The binder covers a patch of helices and loops on a bacterial methylated-DNA--protein-cysteine methyltransferase, a DNA repair protein. This surface is rich in arginine and lysine, with alanines and a phenylalanine among them.

Target sequence: MKRAIRYESRLGPMLLTAEGDVLTGVWFLGQKHFPAAPPPCGQACPGDVLDRAARQLGEYLAGRRRVFDIRLAPAGTAFQQAVWEALLAIGHGETATYGELARRIGRPRSVRAVGAAVGKNPISILIPCHRVVGADGRLTGYAGGLDKKEALLALENPPTS

Starting binder, a 93-residue minibinder: SDLEELAYYLEKKFIEGEEDKEDKEDDILIQLASYLLPVQDPAIEELMDLFTEFFDAKSREKKREIARRLYEALEDYPEFLERAVPVFAKVLQ

Computed backbone of the complex, before any changes:
Amino acid sequence: MKRAIRYESRLGPMLLTAEGDVLTGVWFLGQKHFPAAPPPCGQACPGDVLDRAARQLGEYLAGRRRVFDIRLAPAGTAFQQAVWEALLAIGHGETATYGELARRIGRPRSVRAVGAAVGKNPISILIPCHRVVGADGRLTGYAGGLDKKEALLALENPPTS
Amino acid sequence: SDLEELAYYLEKKFIEGEEDKEDKEDDILIQLASYLLPVQDPAIEELMDLFTEFFDAKSREKKREIARRLYEALEDYPEFLERAVPVFAKVLQ
């Protein structure tokens, strides 16, 4: 049975969804591709995957966490799954281009389809689509908005002073 | 035929139709790409490139030119065409 909570992050309100002990969705409210019929929001019991995901998101946004320990089950086509798996390999503070991602999944000519799959990522932050940039390093898009993408990248690579 | 049905979708929805179908184009490309995953066939990759060129083209004349190349290429791939038509129908519904 699908469950949802509303999580108040310092970047704005978010919707988190789960089924069983796996996280199925993380969205900023009002983002592009927000689900059309989300499950009703409730409260997560202590230790539930939604409670753990919210806590780990809070730790990450505070700069205290680099790696998430949450089982993920994003829904999508086989192609989307391949793209999202490749996103998971981009480490905290690192970036990759859309072309590099296309090459990693064995589809070097499918850059537009890769970009579309990146933009439709149903688990923001934990599947790190904010870490994908254009060939010239430009922040070319983010479903939650470029201001959030900039904030996430800055969080992961803070100024030395 | 499946080719005639595809031609109807391309002409009515993407050439003559309203602008701003980028999300539908992207959904179509994602779903078609899933049918290619197990085997890399250069001719099928060329079909995907033609679909991408078609969606990227800015003028009706250019879209029609690319569509004619698509229809010619698809005559040799009826199994792909059989999969592509339902994708268009579902995404554009």
């Amino acid at each position: 049975m699908k469950r949802a909570i509303r999580y108040e992050s310092r970047l704005g309100p978010m919707l988190l969804t789960a089924e069983g002990d796996v996280l199925t969705g993380v969205w900023f409210l009002g983002q592009k591709h927000f689900p059309a019929a989300p499950p009703p929001c409730g409260q997560a019991c202590p230790g539930d995957v939604l409670d753990r995901a919210a806590r780990q998101l809070g730790e990450y946004l505070a700069g205290r966490r680099r790696v998430f320990d949450i089982r993920l089950a994003p829904a999508g086509t086989a192609f989307q799954q391949a793209v999202w798996e490749a996103l998971l390999a981009i480490g905290h503070g690192e970036t990759a281009t859309y072309g590099e991602l296309a090459r990693r999944i064995g589809r070097p000519r499918s850059v537009r389809a890769v970009g579309a799959a990146v933009g439709k990522n149903p688990i923001s932050i934990l599947i790190p689509c904010h870490r994908v940039v254009g060939a010239d390093g430009r922040l070319t898009g983010y479903a939650g908005g470029l201001d959030k993408k900039e904030a996430l990248l800055a969080l992961e690579n803070p100024p030395t002073s | 035929s499946d080719l005639e049905e595809l031609a109807y979708y391309l002409e009515k929805k993407f050439i003559e139709g309203e602008e701003d179908k980028e999300d539908k184009e992207d959904d179509i490309l994602i779903q078609l790409a899933s049918y290619l995953l197990p085997v890399q066939d250069p001719a099928i990759e060329e079909l995907m490139d033609l679909f991408t060129e078609f969606f990227d083209a800015k003028s009706r004349e250019k879209k029609r030119e690319i569509a004619r190349r698509l229809y010619e290429a698809l005559e040799d791939y009826p199994e792909f065409l059989e999969r592509a038509v339902p994708v268009f129908a579902k995404v554009l519904q």

Structures and binding effects here are presumably sensible estimates, but all are computed and none is measured. Each round mutates the template, the best binder so far, and is compared with it.

## Round 1

Problem: Binder loop residue Gln40 grazes target Gly106. What does p.Gln40Asp do?

Solution: It is predicted to be neutral, so the template stays. Asp40 makes no steady contact, suggesting that this position contributes little.

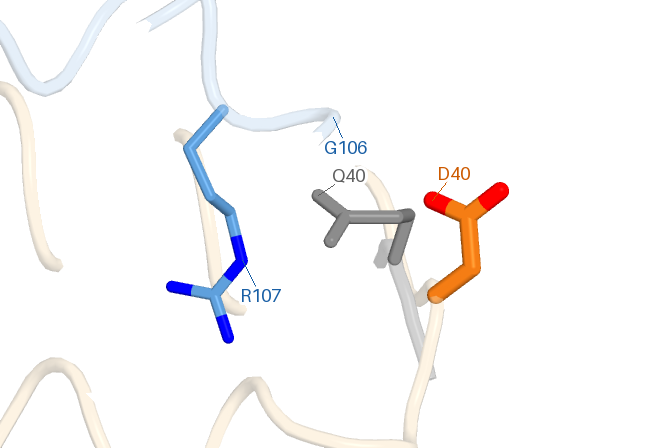
The p.Gln40Asp site near target Gly106 and Arg107, with the old side chain gray, the new one orange and target residues blue. The close-ups each come from a single predicted structure, whose polar contacts are dashed; a bond that most other predictions lack is treated as absent in the text.

## Round 2

Problem: Glu45 and Asp49, in binder helix 3, form salt bridges with target Arg109. How does p.Glu45Asp + p.Asp49Glu fare?

Solution: Predicted affinity is essentially unchanged, and neither mutation is kept. Glu49 holds Arg109, Asp45 switches to target Arg107, and backbone hydrogen bonds to Arg107 rearrange. Retaining both charges probably preserves the attraction.

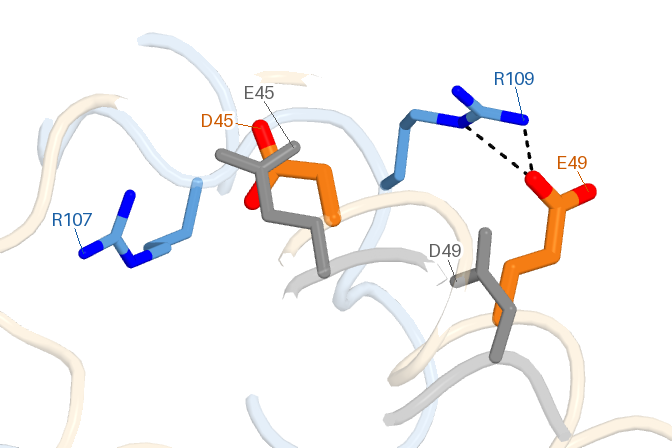
The pair p.Glu45Asp + p.Asp49Glu beside target Arg107 and Arg109.

## Round 3

Problem: Binder Gln40 and Phe55 brush target Gly106 and Arg112, respectively. What follows from p.Gln40Asn + p.Phe55Arg?

Solution: This is a far poorer predicted binder, with no reliable placement on the target. Since position 40 tolerated aspartate, suspicion falls on Arg55, which could repel Arg112 or disturb the binder's fold.

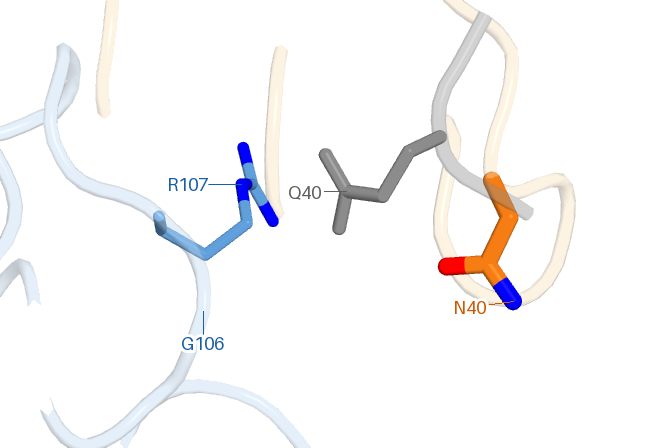
The p.Gln40Asn site, overlaid on the template's pose, near target Gly106 and Arg107.

## Round 4

Problem: In binder helix 2, Ser34 hydrogen-bonds to target Thr77 and the Phe79 backbone, while Arg83 in helix 5 has no steady contact. What about p.Ser34Thr + p.Arg83Lys?

Solution: The pair is superior by the score and becomes the template. Thr34 keeps the Thr77 bond and packs against target Thr77 and Ala78, plausibly through its extra methyl group; Lys83 stays off the interface. Backbone bonds to target Arg107 move from binder Ala33 to Leu36, Leu37 and Val39.

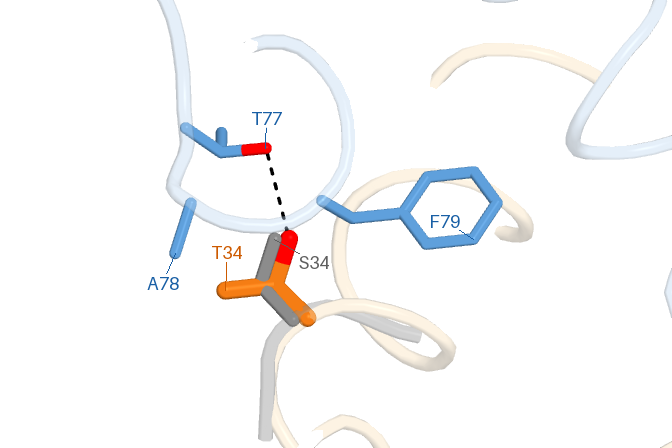
The p.Ser34Thr site beside target Thr77, Ala78 and Phe79.

## Round 5

Problem: Binder Glu25 forms a salt bridge with target Arg112, and loop residue Pro38 skims target Arg107. How does p.Glu25Asp + p.Pro38Glu compare?

Solution: Predicted affinity falls sharply. Neither new residue contacts the target steadily, and binder Val39 loses its Arg107 bond. Aspartate may be too short to reach, and removing proline may loosen the loop.

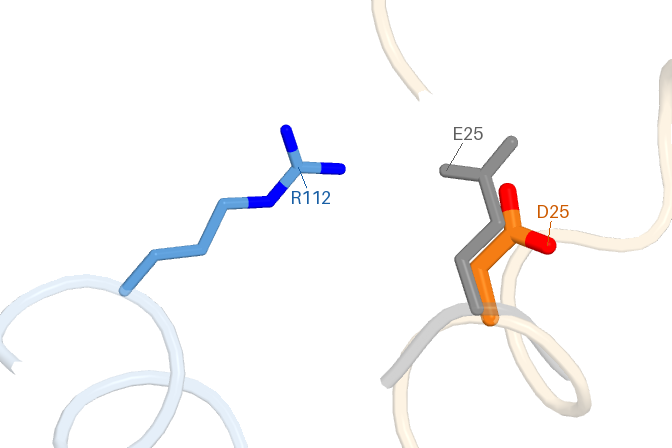
The p.Glu25Asp site with target Arg112.

## Round 6

Problem: The backbone of binder loop residue Val39 hydrogen-bonds to target Arg107. What is the effect of p.Val39Asp?

Solution: It is predicted to be deleterious. That bond disappears, as does a salt bridge from binder Glu45 to Arg107. Valine may help shape the loop that receives this arginine.

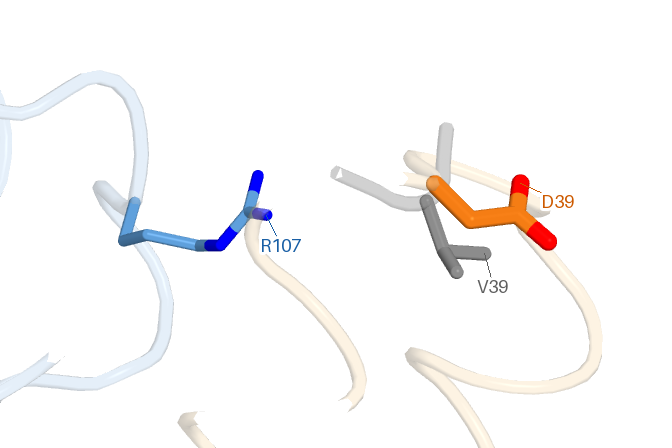
The p.Val39Asp site with target Arg107.

## Round 7

Problem: Leu36, late in binder helix 2, also bonds to target Arg107 through its backbone. What happens with p.Leu36Pro?

Solution: The variant is far inferior by the score and has no dependable pose. Proline probably distorts the helical turn that presents this backbone.

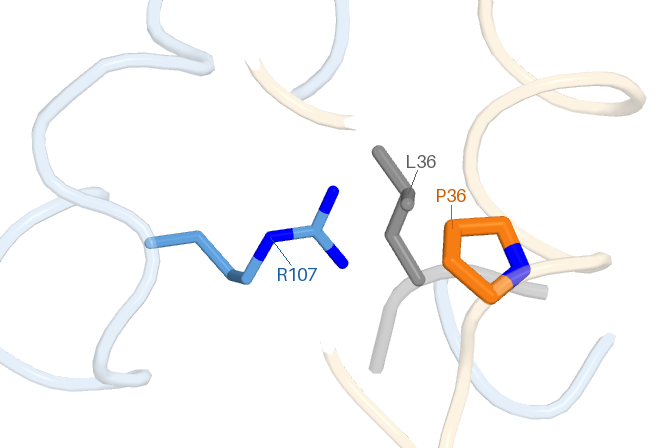
The p.Leu36Pro site with target Arg107.

## Round 8

Problem: Glu22, in binder helix 2, only glances off target Arg112. What does p.Glu22Thr bring?

Solution: It is expected to reduce affinity. Thr22 makes the same faint contact, so contacts offer no explanation. Lost long-range attraction to the positive surface is one possibility.

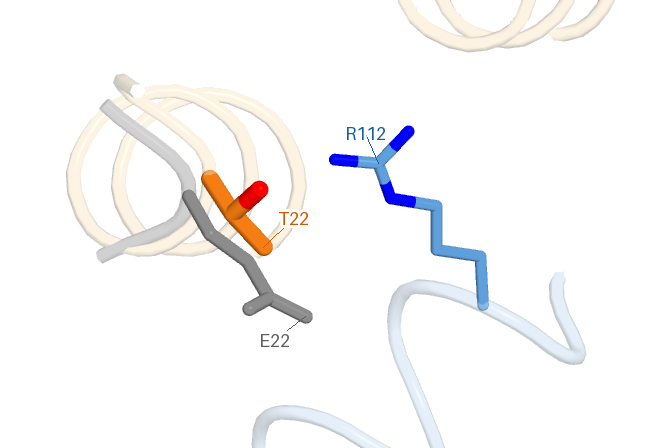
The p.Glu22Thr site near target Arg112.

## Round 9

Problem: Binder Asp49 packs and pairs its charge with target Arg109, while Thr52 rests against target Arg112. How does p.Asp49Glu + p.Thr52Ser do?

Solution: Predicted affinity rises, and both mutations enter the template. Glu49 keeps the Arg109 contacts, while Ser52 scarcely reaches Arg112. Binder Glu25, Leu29 and Glu45 gain packing on target Arg112, Ala113 and Arg107, respectively. A longer acid and a smaller neighbor may let the helices settle, though their shares are unknown.

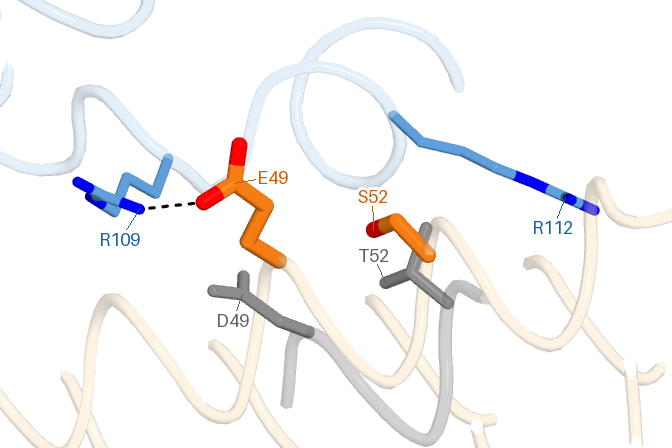
The pair p.Asp49Glu + p.Thr52Ser beside target Arg109 and Arg112.

## Round 10

Problem: Binder Glu22 grazes target Arg112. Binder Glu45 packs against target Arg107 and Arg109, with a salt bridge to the first and a hydrogen bond to the second's backbone. What of p.Glu22Leu + p.Glu45Ala?

Solution: The pair is predicted to be strongly deleterious, and its placement is uncertain. Alanine cannot supply glutamate's polar bonds, but removing Glu22 was already costly, so both may contribute.

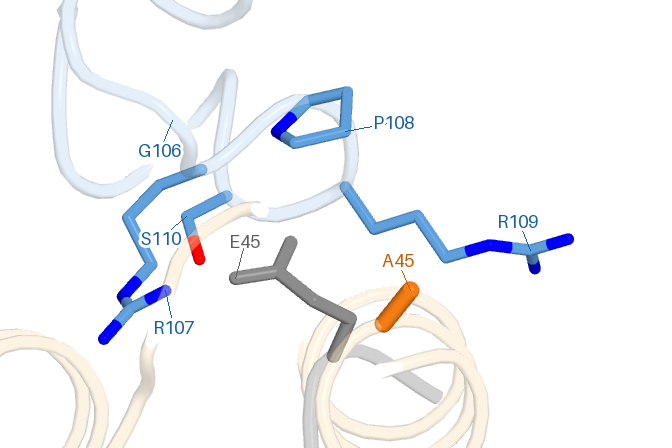
The p.Glu45Ala site, overlaid on the template's pose, beside target residues Gly106 through Ser110.

## Round 11

Problem: Binder Leu36 contacts target Arg107 through its backbone. What does p.Leu36Trp change?

Solution: It gives a much poorer predicted binder. The backbone bond survives, but binder Glu45 loses its hydrogen bond to target Arg109, and packing around target Arg112 rearranges. The bulky ring may displace neighboring helices, although these shifts hardly explain so large a drop.

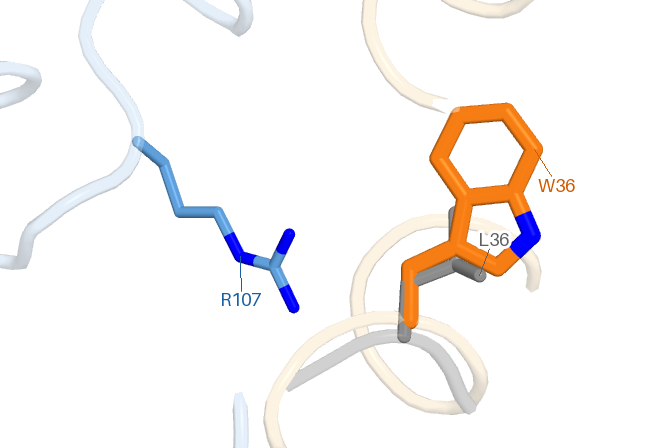
The p.Leu36Trp site with target Arg107.

## Round 12

Problem: Tyr35, in binder helix 2, has no steady target contact. What comes of p.Tyr35Leu?

Solution: The mutation is expected to enhance affinity and is carried forward. Leu35 also stays off the target, so contacts do not account for the gain. Leucine may stabilize the helix or its internal packing.

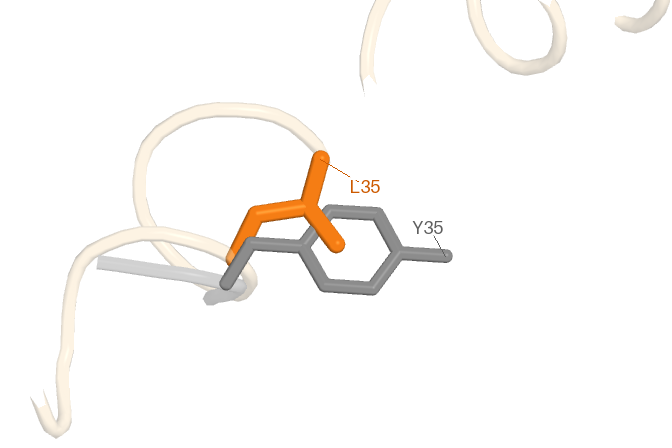
The p.Tyr35Leu site, with no target residue close enough to draw.

## Round 13

Problem: Binder Thr34 packs against and hydrogen-bonds to target Thr77, and the Val39 backbone bonds to target Arg107. How does p.Thr34Met + p.Val39Ser perform?

Solution: Predicted affinity drops steeply, and no trustworthy pose emerges. Methionine lacks the hydroxyl and may crowd Thr77, while serine may relax the loop. Either could be responsible.

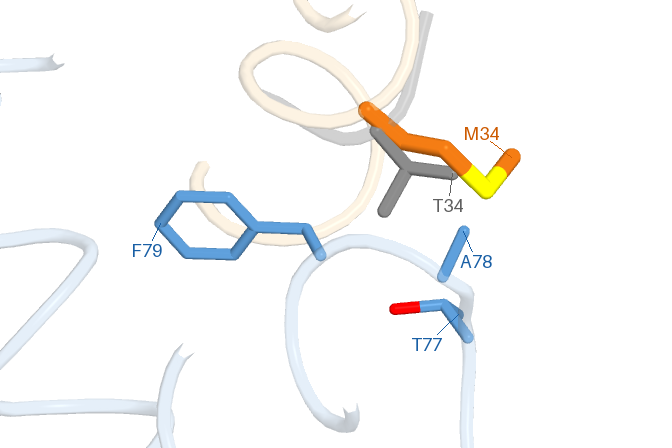
The p.Thr34Met site beside target Thr77, Ala78 and Phe79.

## Round 14

Problem: Binder Thr34 offers target Thr77 both packing and a hydrogen bond. What does the reversion p.Thr34Ser do alone?

Solution: It is inferior by the score. Ser34 bonds to Thr77 and the target Phe79 backbone but loses the packing, and backbone bonding to target Arg107 returns from binder Leu36, Leu37 and Val39 to Ala33. This isolates a benefit of threonine. Its methyl packing probably matters, since round 2 gained those Arg107 bonds without improvement.

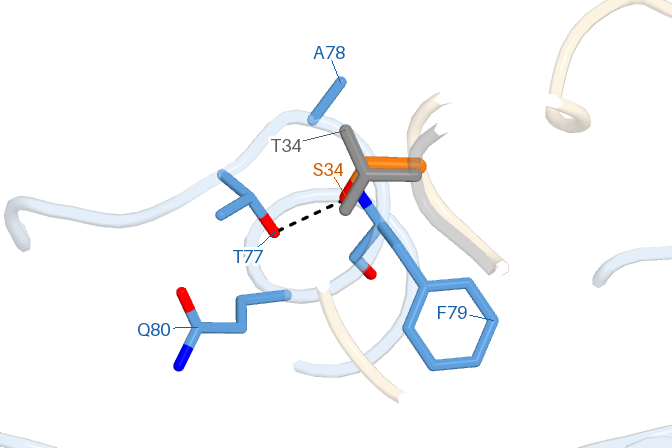
The p.Thr34Ser site beside target Thr77, Ala78, Phe79 and Gln80.

## Round 15

Problem: Binder Asp26 forms a salt bridge with target Arg112 and lies against target Ala116; binder Phe55 brushes Arg112. What results from p.Asp26Pro + p.Phe55Tyr?

Solution: The pair is expected to reduce affinity greatly, and the model cannot place it with confidence. Proline removes the charge and may kink helix 2, though tyrosine's added hydroxyl could also interfere.

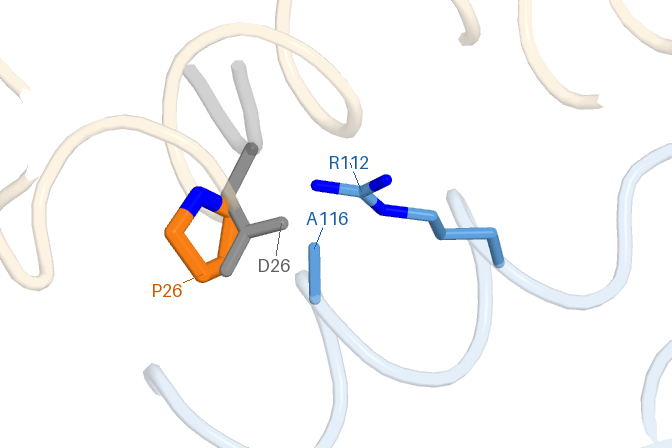
The p.Asp26Pro site, overlaid on the template's pose, with target Arg112 and Ala116.

## Round 16

Problem: Besides Asp26 and its salt bridge to target Arg112, binder helix 2 carries Leu29, which packs against target Arg112 and Ala113. What about p.Asp26Arg + p.Leu29Val?

Solution: By the score this is far inferior, with no convincing pose. Arg26 would face a like charge, and the shorter valine may leave a gap; their effects are not separated.

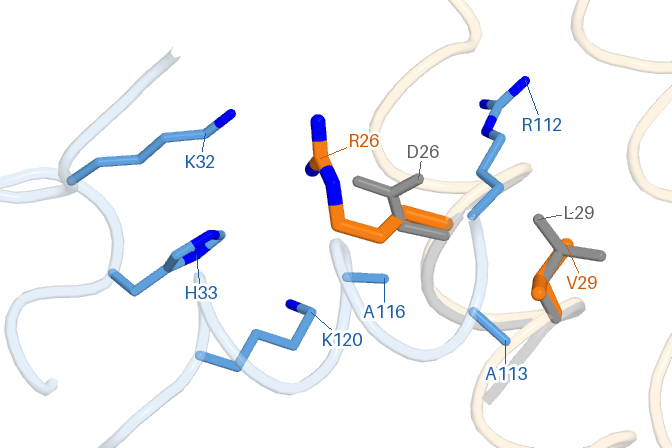
The pair p.Asp26Arg + p.Leu29Val, overlaid on the template's pose, near target Arg112, Ala113, Ala116 and Lys120.

## Round 17

Problem: Binder Glu22 skims target Arg112, and Glu25 forms a salt bridge with it. What does p.Glu22Pro + p.Glu25Ala do?

Solution: A much poorer predicted binder results. Neither position holds the target, the pose shifts, and binder Glu45 loses contacts with target Arg107 and Arg109. Removing two acids probably weakens the anchoring at Arg112, and proline may alter the helix.

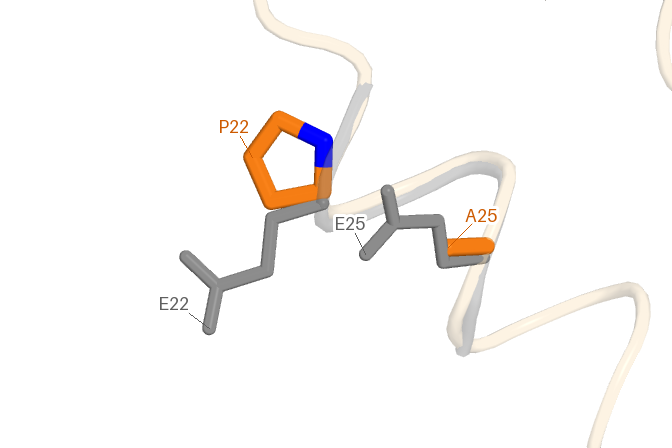
The pair p.Glu22Pro + p.Glu25Ala, with the old binder overlaid on the new pose and no target residue close enough to draw.

## Round 18

Problem: Binder Ile30 packs against target Gln80, Ala116 and Lys120, while Glu45 grips target Arg107 and Arg109. How does p.Ile30Glu + p.Glu45Asp fare?

Solution: Predicted affinity falls heavily. Glu30 gains a Gln80 hydrogen bond and a Lys120 salt bridge, but lies against target Ala116 and Ala117, where burying a charge is probably costly. Asp45 bonds to target Ser110 but loses the Arg107 salt bridge, and binder Thr34 loses packing on target Thr77. Either mutation could contribute.

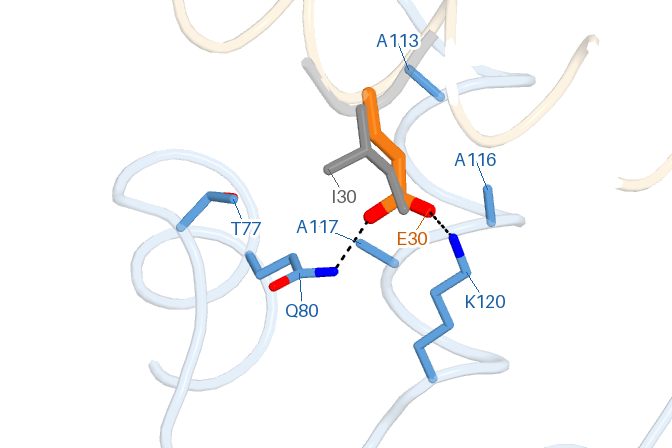
The p.Ile30Glu site near target Gln80, Ala116, Ala117 and Lys120.

## The resulting design

The best design is the round 12 template, carrying p.Ser34Thr + p.Tyr35Leu + p.Asp49Glu + p.Thr52Ser + p.Arg83Lys. It is a far better predicted binder than the start, with a confidently modelled interface.

Final sequence: SDLEELAYYLEKKFIEGEEDKEDKEDDILIQLATLLLPVQDPAIEELMELFSEFFDAKSREKKREIARRLYEALEDYPEFLEKAVPVFAKVLQ

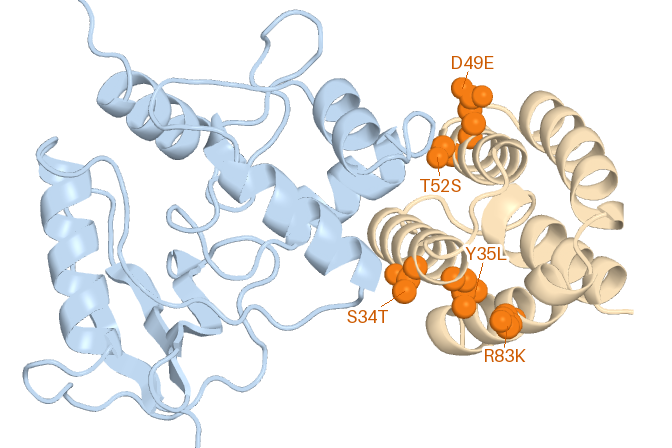
The final complex, with the target pale blue, the binder pale orange and side chains that differ from the start as orange spheres.

## What the target wants

The predictions favor acids facing the target's positive residues: binder Glu25, Asp26 and Asp56 at Arg112, Asp27 at Lys120, Glu45 at Arg107, and Glu49 at Arg109, with Glu22 nearby. Among these, nonpolar binder Leu29, Ile30, Ala33 and Leu37 cover target Ala78, Phe79, Ala113 and Ala116.

They also favor threonine at binder position 34 against target Thr77, leucine at 35, and Leu36 and Val39 in the turn whose backbone holds target Arg107. They argue against proline or tryptophan at 36 and aspartate at 39. On the weaker evidence of paired mutations, avoid removing or reversing interface acids, adding other prolines to helix 2, or placing a charge at position 30.